Biochemist: The target is a bacterial Rieske domain-containing protein, or possibly one domain of it, and the binder is a nanobody.

The target sequence is: MATPTTITGEHSLQRLTAAADRLDGVRRRDLSQGDWVLVTTKNSLYVICALGNDLYQVSGGYFDRKGLSPATTTINGCTWGGTAIKVDIVAGPGLFLEFGNRVLTTRIQNVRVLRAGQSLPH

The starting nanobody is: EVQLVESGGGLVQPGGSLTLSCAASGFTVGNYVMAWYRQAPGKKRELVAFIISDILARYMDSVKGRFTISRDNAKNSVYLQMNSLRAEDTAVYYCAAFYLWSNGDSWGQGTLVTVSS

Modelled complex:
Amino acid sequence: MATPTTITGEHSLQRLTAAADRLDGVRRRDLSQGDWVLVTTKNSLYVICALGNDLYQVSGGYFDRKGLSPATTTINGCTWGGTAIKVDIVAGPGLFLEFGNRVLTTRIQNVRVLRAGQSLPH
Amino acid sequence: EVQLVESGGGLVQPGGSLTLSCAASGFTVGNYVMAWYRQAPGKKRELVAFIISDILARYMDSVKGRFTISRDNAKNSVYLQMNSLRAEDTAVYYCAAFYLWSNGDSWGQGTLVTVSS
């Protein structure tokens, strides 16, 4: 039985290499004031602006349906669907985002970050 | 094969106006987040504005009320109307496209805007 790192030979190496070159989720510590996080779920687009001090302005999804957009809220983190929450992840594909009011998104399909100030990786 | 070509840059006096255009080929602008960034000499490239769909637009605070982003799906183009220009708006302006459903992005080569008193 192969270890988790060798589950599928060539396919696993190819996927690991691709994952090393991509951001699969957005960590709380990597956001700066003025950054925008665009979270796509099956049914909704959440447009999130980091306000600093762990506060976010959010529009879309639940907040649109309740007439609350834009709302200022905290983000508790993300979950895979159980009770455990990853407090350091603001949004990640395959996860569910929990806002401070305990509202959960449906499963996140994609996350895009538009940085207020662009740091050039090369 | 995706290309973004900016135009409309130039020299303008403070208080003046310019319209920047971004012509896209190889994709349909309506399926993307379209953005304008700018970079002044010696500074980081900064987000100016973005548009999702025909009506959802967001701006950096320093350009709110002066700049308007729009798009024309029939011409597959995005525009930045810049009014009440100031010296600090001097920069190379870049058009960018971000696909919502994956991590691909595309950038134009930029167009220079100089605001000189």

Where do they meet?

Structural biologist: On a largely hydrophobic face of the target's strands, including Trp36, Leu38, Leu45, Val47 and Leu114. The nanobody's CDR loops cover it, CDR3's backbone hydrogen-bonds to target Asn110 and Arg112, and the framework meets a neighboring loop. Numbering is sequential along each chain, not an antibody scheme. Every structure, gain, loss and neutral result here is computed rather than measured.

Biochemist: What happens with tryptophan in place of the nanobody's Arg58 in CDR2, plus glutamate in place of Phe98 and tyrosine in place of Asn103 in CDR3?

Structural biologist: Computed binding goes down sharply, so the start remains the working design. Originally, Arg58 rests against target Trp36, Phe98 covers target Arg112 and Leu114, and Asn103 only grazes the surface. The mutant cannot be placed reliably, leaving no new contacts to interpret.

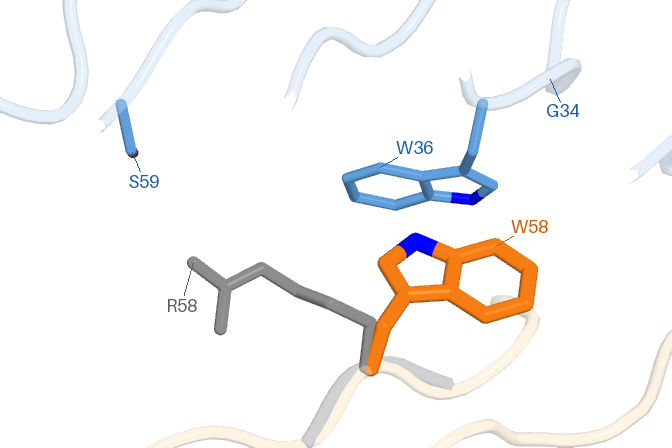
Tryptophan in place of Arg58 is overlaid on the earlier pose near target Trp36 and Ser59, with the old side chain gray, the new one orange and target residues blue. Each close-up shows one of several predicted models, with close polar atoms joined by dashes; a bond that most other predictions lack is treated as absent in the text.

Biochemist: And isoleucine in place of Arg58, glutamate in place of Phe98 and aspartate in place of CDR3's Ser102?

Structural biologist: That also scores far below the start, with no dependable pose. Ser102 normally bonds through its backbone to target Asn110 and Arg112. Putting glutamate beside target Leu114 may be costly, but the mutations' effects cannot be separated.

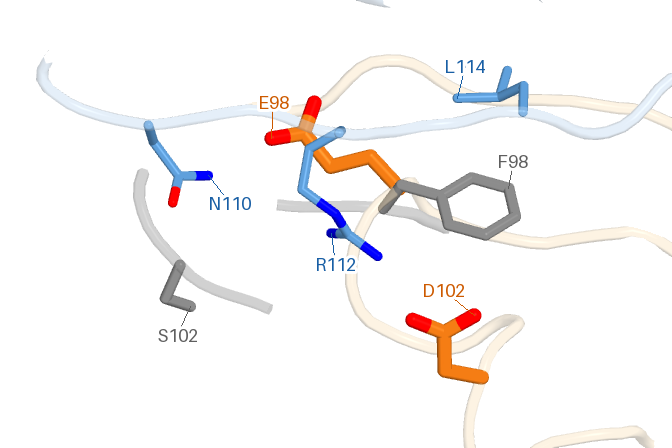
Aspartate in place of Ser102 and glutamate in place of Phe98 are overlaid on the earlier pose, with target Asn110, Arg112 and Leu114.

Biochemist: What about leucine in place of CDR1's Val33, tyrosine in place of CDR2's Phe50 and isoleucine in place of Arg58?

Structural biologist: Predicted binding is greatly reduced, and the binding arrangement is uncertain. Val33 and Phe50 originally share target Leu38, with Phe50 also reaching target Trp36 and Leu114. Extra bulk or a hydroxyl might fit this nonpolar patch poorly, though losing Arg58 could also matter.

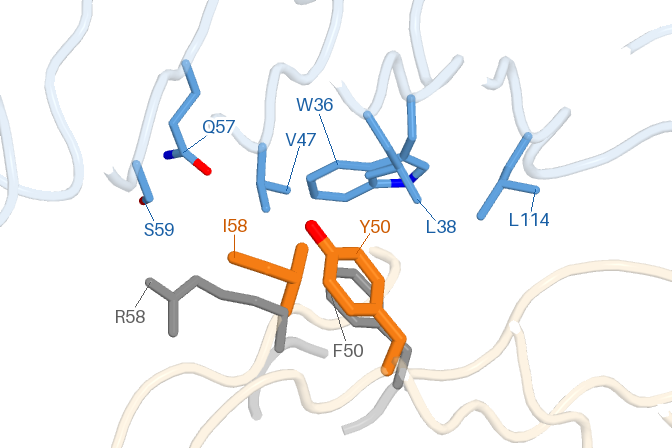
Tyrosine in place of Phe50 and isoleucine in place of Arg58 appear with target Trp36, Leu38 and Leu114.

Biochemist: How does isoleucine in place of Leu56, in CDR2, fare?

Structural biologist: It is predicted to stabilize the complex, and this becomes the working design. The contacts don't explain why: leucine sits against target Val47, whereas isoleucine only brushes target Leu45 and Val47, and binder Gly104 loses its backbone hydrogen bond to target Arg112.

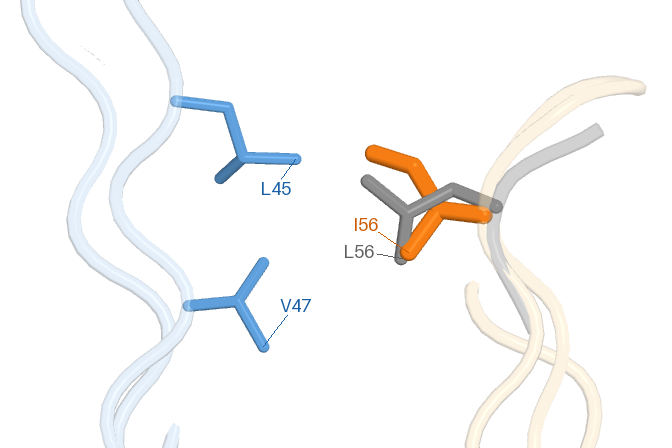
Isoleucine in place of Leu56 is shown by target Leu45 and Val47, with the old binder overlaid on the new pose.

Biochemist: In CDR3, what comes of tyrosine in place of Trp101 and aspartate in place of Gly104?

Structural biologist: Computed binding goes up, and both mutations carry forward. Trp101 lies against target Asn110 in the working design, while Tyr101 meets target Thr40. Asp104 restores the backbone bond to target Arg112, whose positive charge may suit an acidic neighbor. Binder Leu47, Ile56 and Leu100 also gain packing against target Leu114, Val47 and Thr40, respectively. Neither mutation can be credited alone.

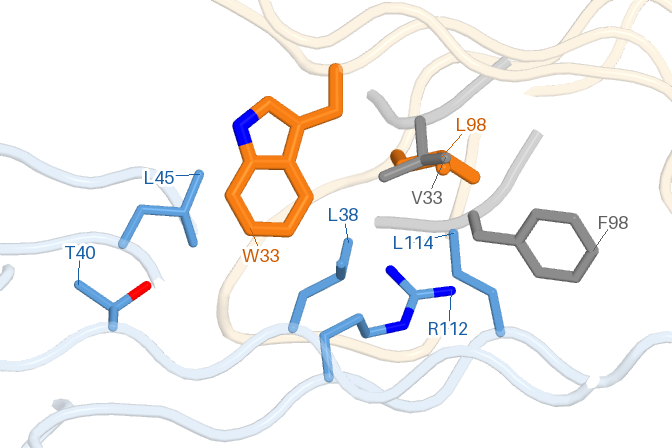
Tyrosine in place of Trp101 and aspartate in place of Gly104 appear with target Thr40, Gln109 and Asn110.

Biochemist: Taking the designs in order, another comes just before that one, built on the design carrying only Ile56. What of tryptophan in place of Val33, leucine in place of Phe98 and tyrosine in place of Asn103?

Structural biologist: It scores below the Ile56 design and is dropped. Trp33 keeps valine's contact with target Leu38 and adds target Leu45 and Arg112. However, Leu98 retains only target Leu114, Tyr103 has no lasting contact, and binder Arg45, Leu47 and Leu100 lose packing, though Leu47 gains target Leu114. The bulky indole may displace its neighbors.

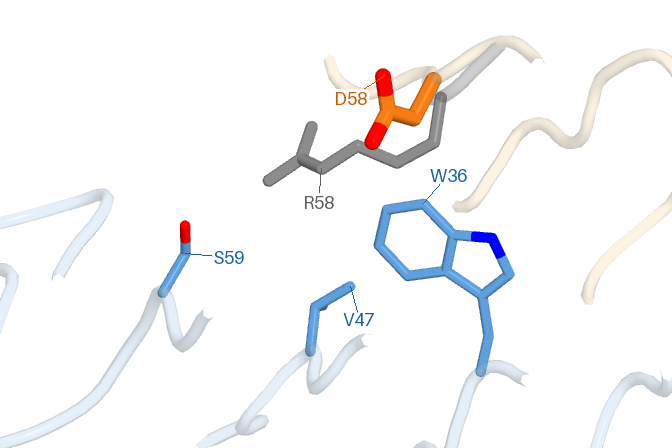
Tryptophan in place of Val33 and leucine in place of Phe98 appear with target Leu38, Leu45, Arg112 and Leu114.

Biochemist: Also on that Ile56 design, what about aspartate in place of Arg58 and glutamate in place of Ser102?

Structural biologist: The pair is predicted to weaken binding greatly, and no trustworthy pose emerges. Aspartate may poorly replace arginine's long, positive side chain against target Trp36, but Ser102, whose backbone bonds to target Arg112, changes too. Neither mutation is kept.

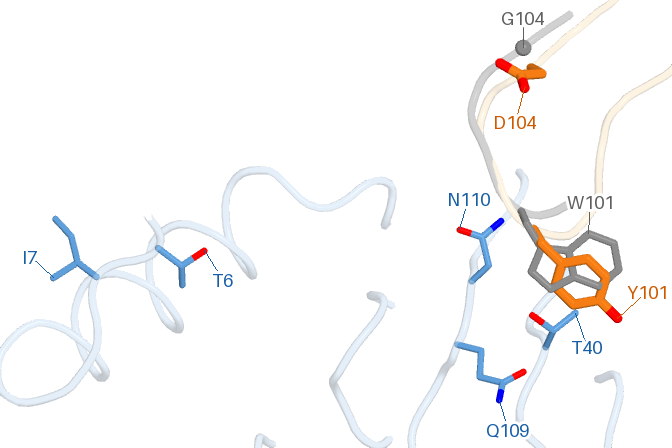
Aspartate in place of Arg58 is overlaid on the earlier pose, near target Trp36, Val47 and Ser59.

Biochemist: With Ile56, Tyr101 and Asp104 in the working design, what follows from isoleucine in place of CDR2's Ala57, serine in place of CDR3's Tyr99 and glutamine in place of Asn103?

Structural biologist: Predicted binding is improved, and all three stay. Where Asn103 only skims the target, Gln103 hydrogen-bonds to target Asn110 and the backbone of target Val111, plausibly through its longer reach. Ser99 preserves the backbone bond to target Arg112, and position 57 still lacks steady contact. Binder Leu100 and Ser102 gain backbone bonds to target Thr40 and Asn110, respectively, although binder Asp105 loses a salt bridge with target Arg112. The gain belongs to the combination.

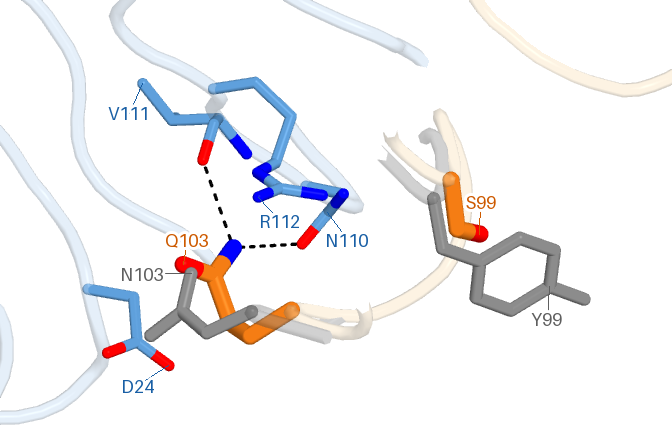
Glutamine in place of Asn103 and serine in place of Tyr99 appear with target Asn110, Val111 and Arg112.

Biochemist: What does isoleucine in place of Phe98 do?

Structural biologist: Predicted binding is essentially unchanged, so phenylalanine stays. Isoleucine covers the same target residues, Arg112 and Leu114, and binder Asp105 regains its salt bridge. An aromatic ring seems dispensable here.

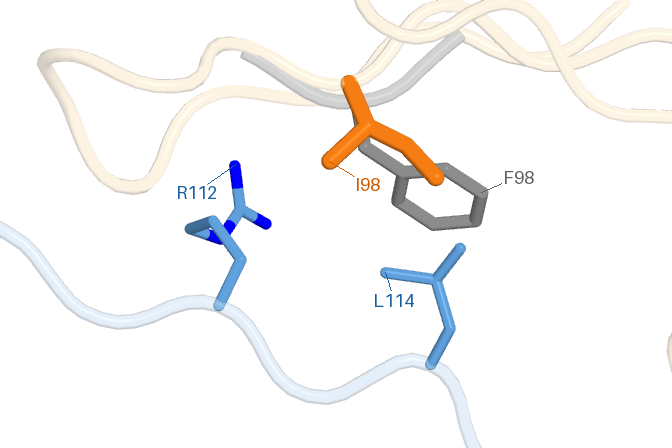
Isoleucine in place of Phe98 is shown beside target Arg112 and Leu114.

Biochemist: And aspartate in place of Phe98?

Structural biologist: It is predicted to destabilize the complex severely and is discarded. Aspartate forms a salt bridge with target Arg112 but abandons target Leu114, while CDR3 loses hydrogen bonds to target Thr40 and Asn110. Nonpolar coverage appears more valuable here than charge pairing.

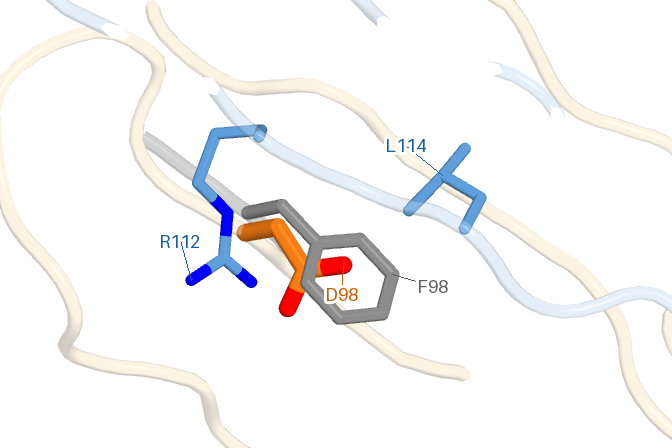
Aspartate in place of Phe98 is shown beside target Arg112 and Leu114.

Biochemist: How about threonine in place of both Val33 and CDR3's Asp105?

Structural biologist: That scores about level with the working design, which stands. Threonine, shaped like valine, maintains contact with target Leu38. Thr105 turns a glancing contact with target Arg112 into a hydrogen bond, without evident net benefit.

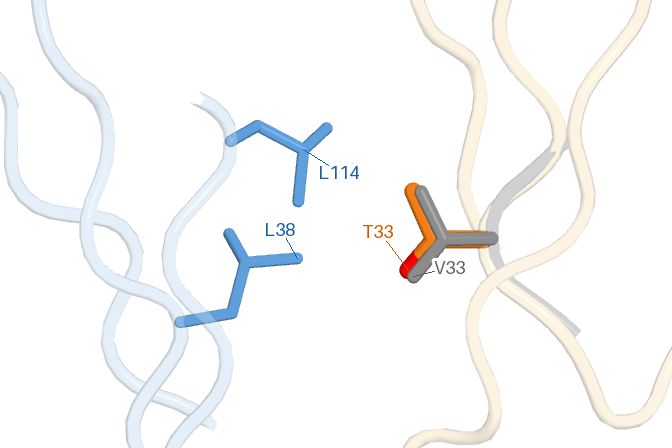
Threonine in place of Val33 appears with target Leu38 and Leu114.

Biochemist: What about glycine in place of Ser102, asparagine in place of Asp104 and lysine in place of Asp105?

Structural biologist: Computed binding goes down, so none is kept. The contacts offer little explanation: backbone bonds at 102 and 104 persist, position 105 still grazes target Arg112, and binder Lys44 gains contact with target Gln118. Glycine might loosen the loop, or the more positive charge might suit target Arg112 less well.

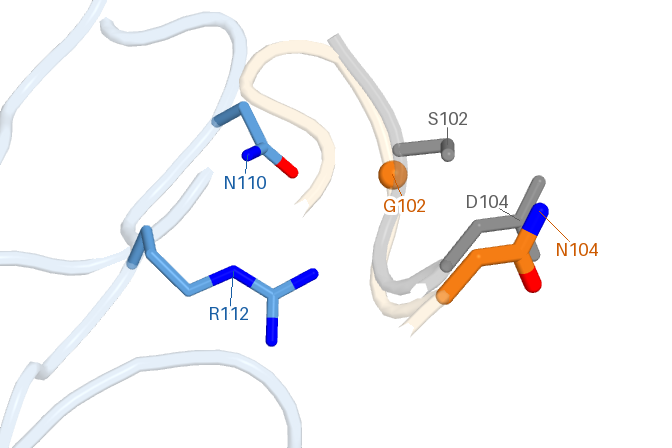
Glycine in place of Ser102 and asparagine in place of Asp104 appear with target Asn110 and Arg112.

Biochemist: And asparagine in place of Tyr32, in CDR1?

Structural biologist: Computed binding holds about steady, and tyrosine remains. Neither side chain consistently touches the target, which probably explains the indifference.

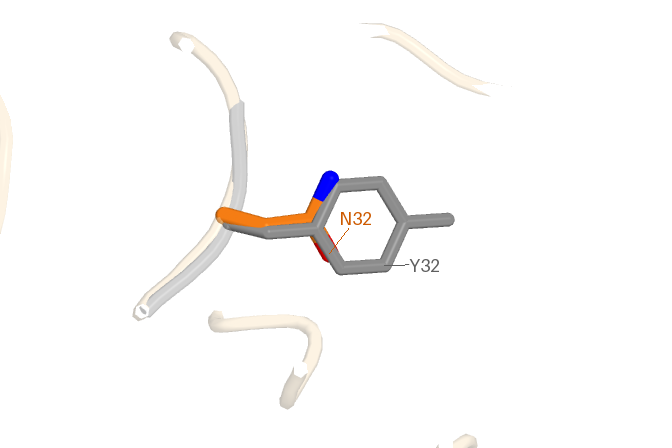
Asparagine in place of Tyr32 is shown, with no target residue near enough to draw.

Biochemist: What happens with methionine in place of Phe50, tyrosine in place of Phe98 and histidine in place of Tyr101?

Structural biologist: Predicted binding is reduced, leaving the working design as it is. Met50 keeps target Trp36 and Leu114 but loses target Leu38, and His101 only brushes target Thr40 and Asn110. Tyr98 retains phenylalanine's partners, while binder Ile52 shifts from target Leu45 to Val47. Thinner packing at 50 and 101 is a plausible cause.

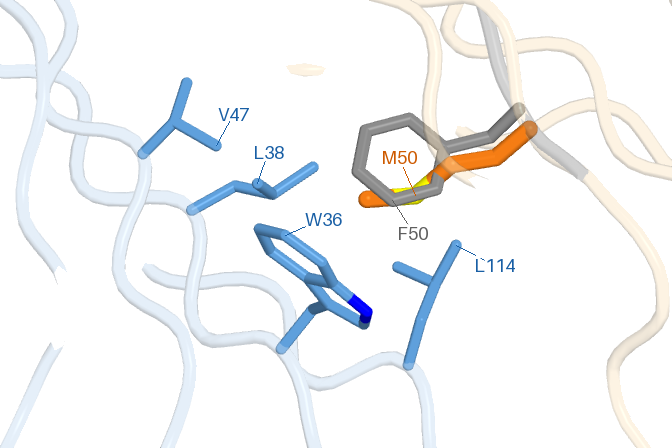
Methionine in place of Phe50 appears with target Trp36, Leu38, Val47 and Leu114.

Biochemist: How does CDR3 take tyrosine in place of Leu100, threonine in place of Gln103 and tyrosine in place of Asp104?

Structural biologist: That design scores far below the working design and is set aside. Tyr100 keeps a backbone bond to target Asn110 but loses leucine's hold on target Leu38, Leu45 and Thr40. Thr103 lacks glutamine's hydrogen bonds, and Tyr104 lets go of target Arg112. Together, they apparently unseat much of the loop.

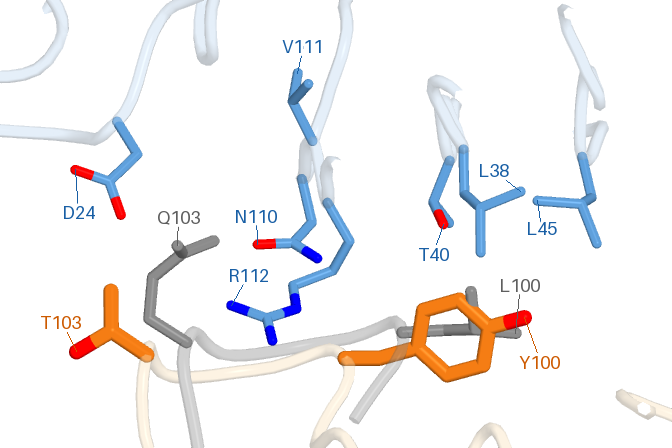
Tyrosine in place of Leu100 and threonine in place of Gln103 appear with target Leu38, Thr40, Leu45, Asn110 and Val111.

Biochemist: And methionine in place of Ser99, valine in place of Leu100 and alanine in place of Tyr101?

Structural biologist: They are predicted to weaken binding greatly and are not kept. Packing and backbone bonds at these positions dwindle to glancing contacts, and neighboring Ser102 and Gln103 lose hydrogen bonds. The smaller side chains at 100 and 101 may no longer brace the loop.

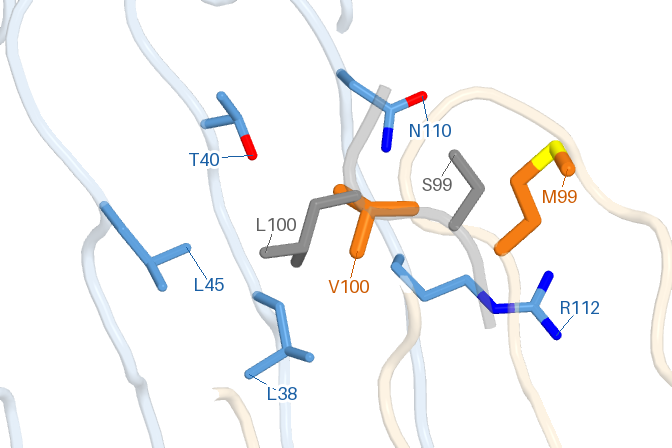
Valine in place of Leu100 and methionine in place of Ser99 appear with target Leu38, Thr40, Leu45, Asn110 and Arg112.

Biochemist: Which design comes out best overall?

Structural biologist: The one carrying Ile56, Ile57, Ser99, Tyr101, Gln103 and Asp104. It scores far above the start, with a confidently predicted interface.

Its sequence is: EVQLVESGGGLVQPGGSLTLSCAASGFTVGNYVMAWYRQAPGKKRELVAFIISDIIIRYMDSVKGRFTISRDNAKNSVYLQMNSLRAEDTAVYYCAAFSLYSQDDSWGQGTLVTVSS

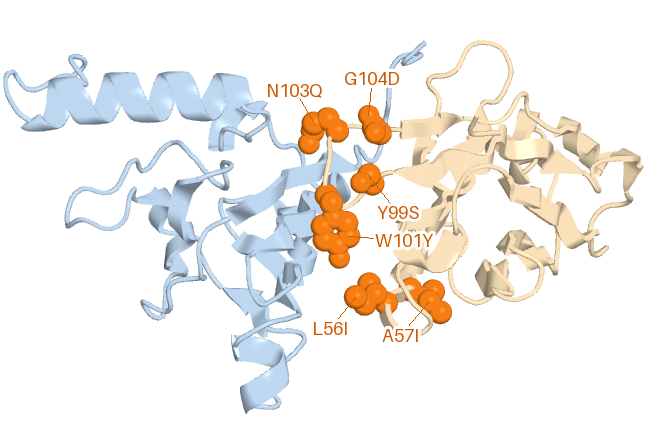
The whole final complex shows the target in pale blue and the binder in pale orange, with side chains that differ from the start as orange spheres.

Biochemist: So what does this target want from a binder?

Structural biologist: The predictions favor hydrophobic coverage of its strands by binder Val33, Phe50, Ile52, Ile56 and Leu100, with phenylalanine or isoleucine at 98 over target Leu114. Binder Arg58 meets target Trp36 and Ser59, Tyr101 meets target Thr40, and the framework backbone at Arg45 and Leu47 bonds to target Gln118 and Ala116.

They also favor a CDR3 whose backbone at 99, 100, 102 and 104 bonds along target Thr40, Asn110 and Arg112, supported by glutamine at 103. They argue most directly against aspartate at 98. Replacing Arg58, Phe50, Leu100 or Ser102 also looks risky, although that evidence comes only from combined mutations.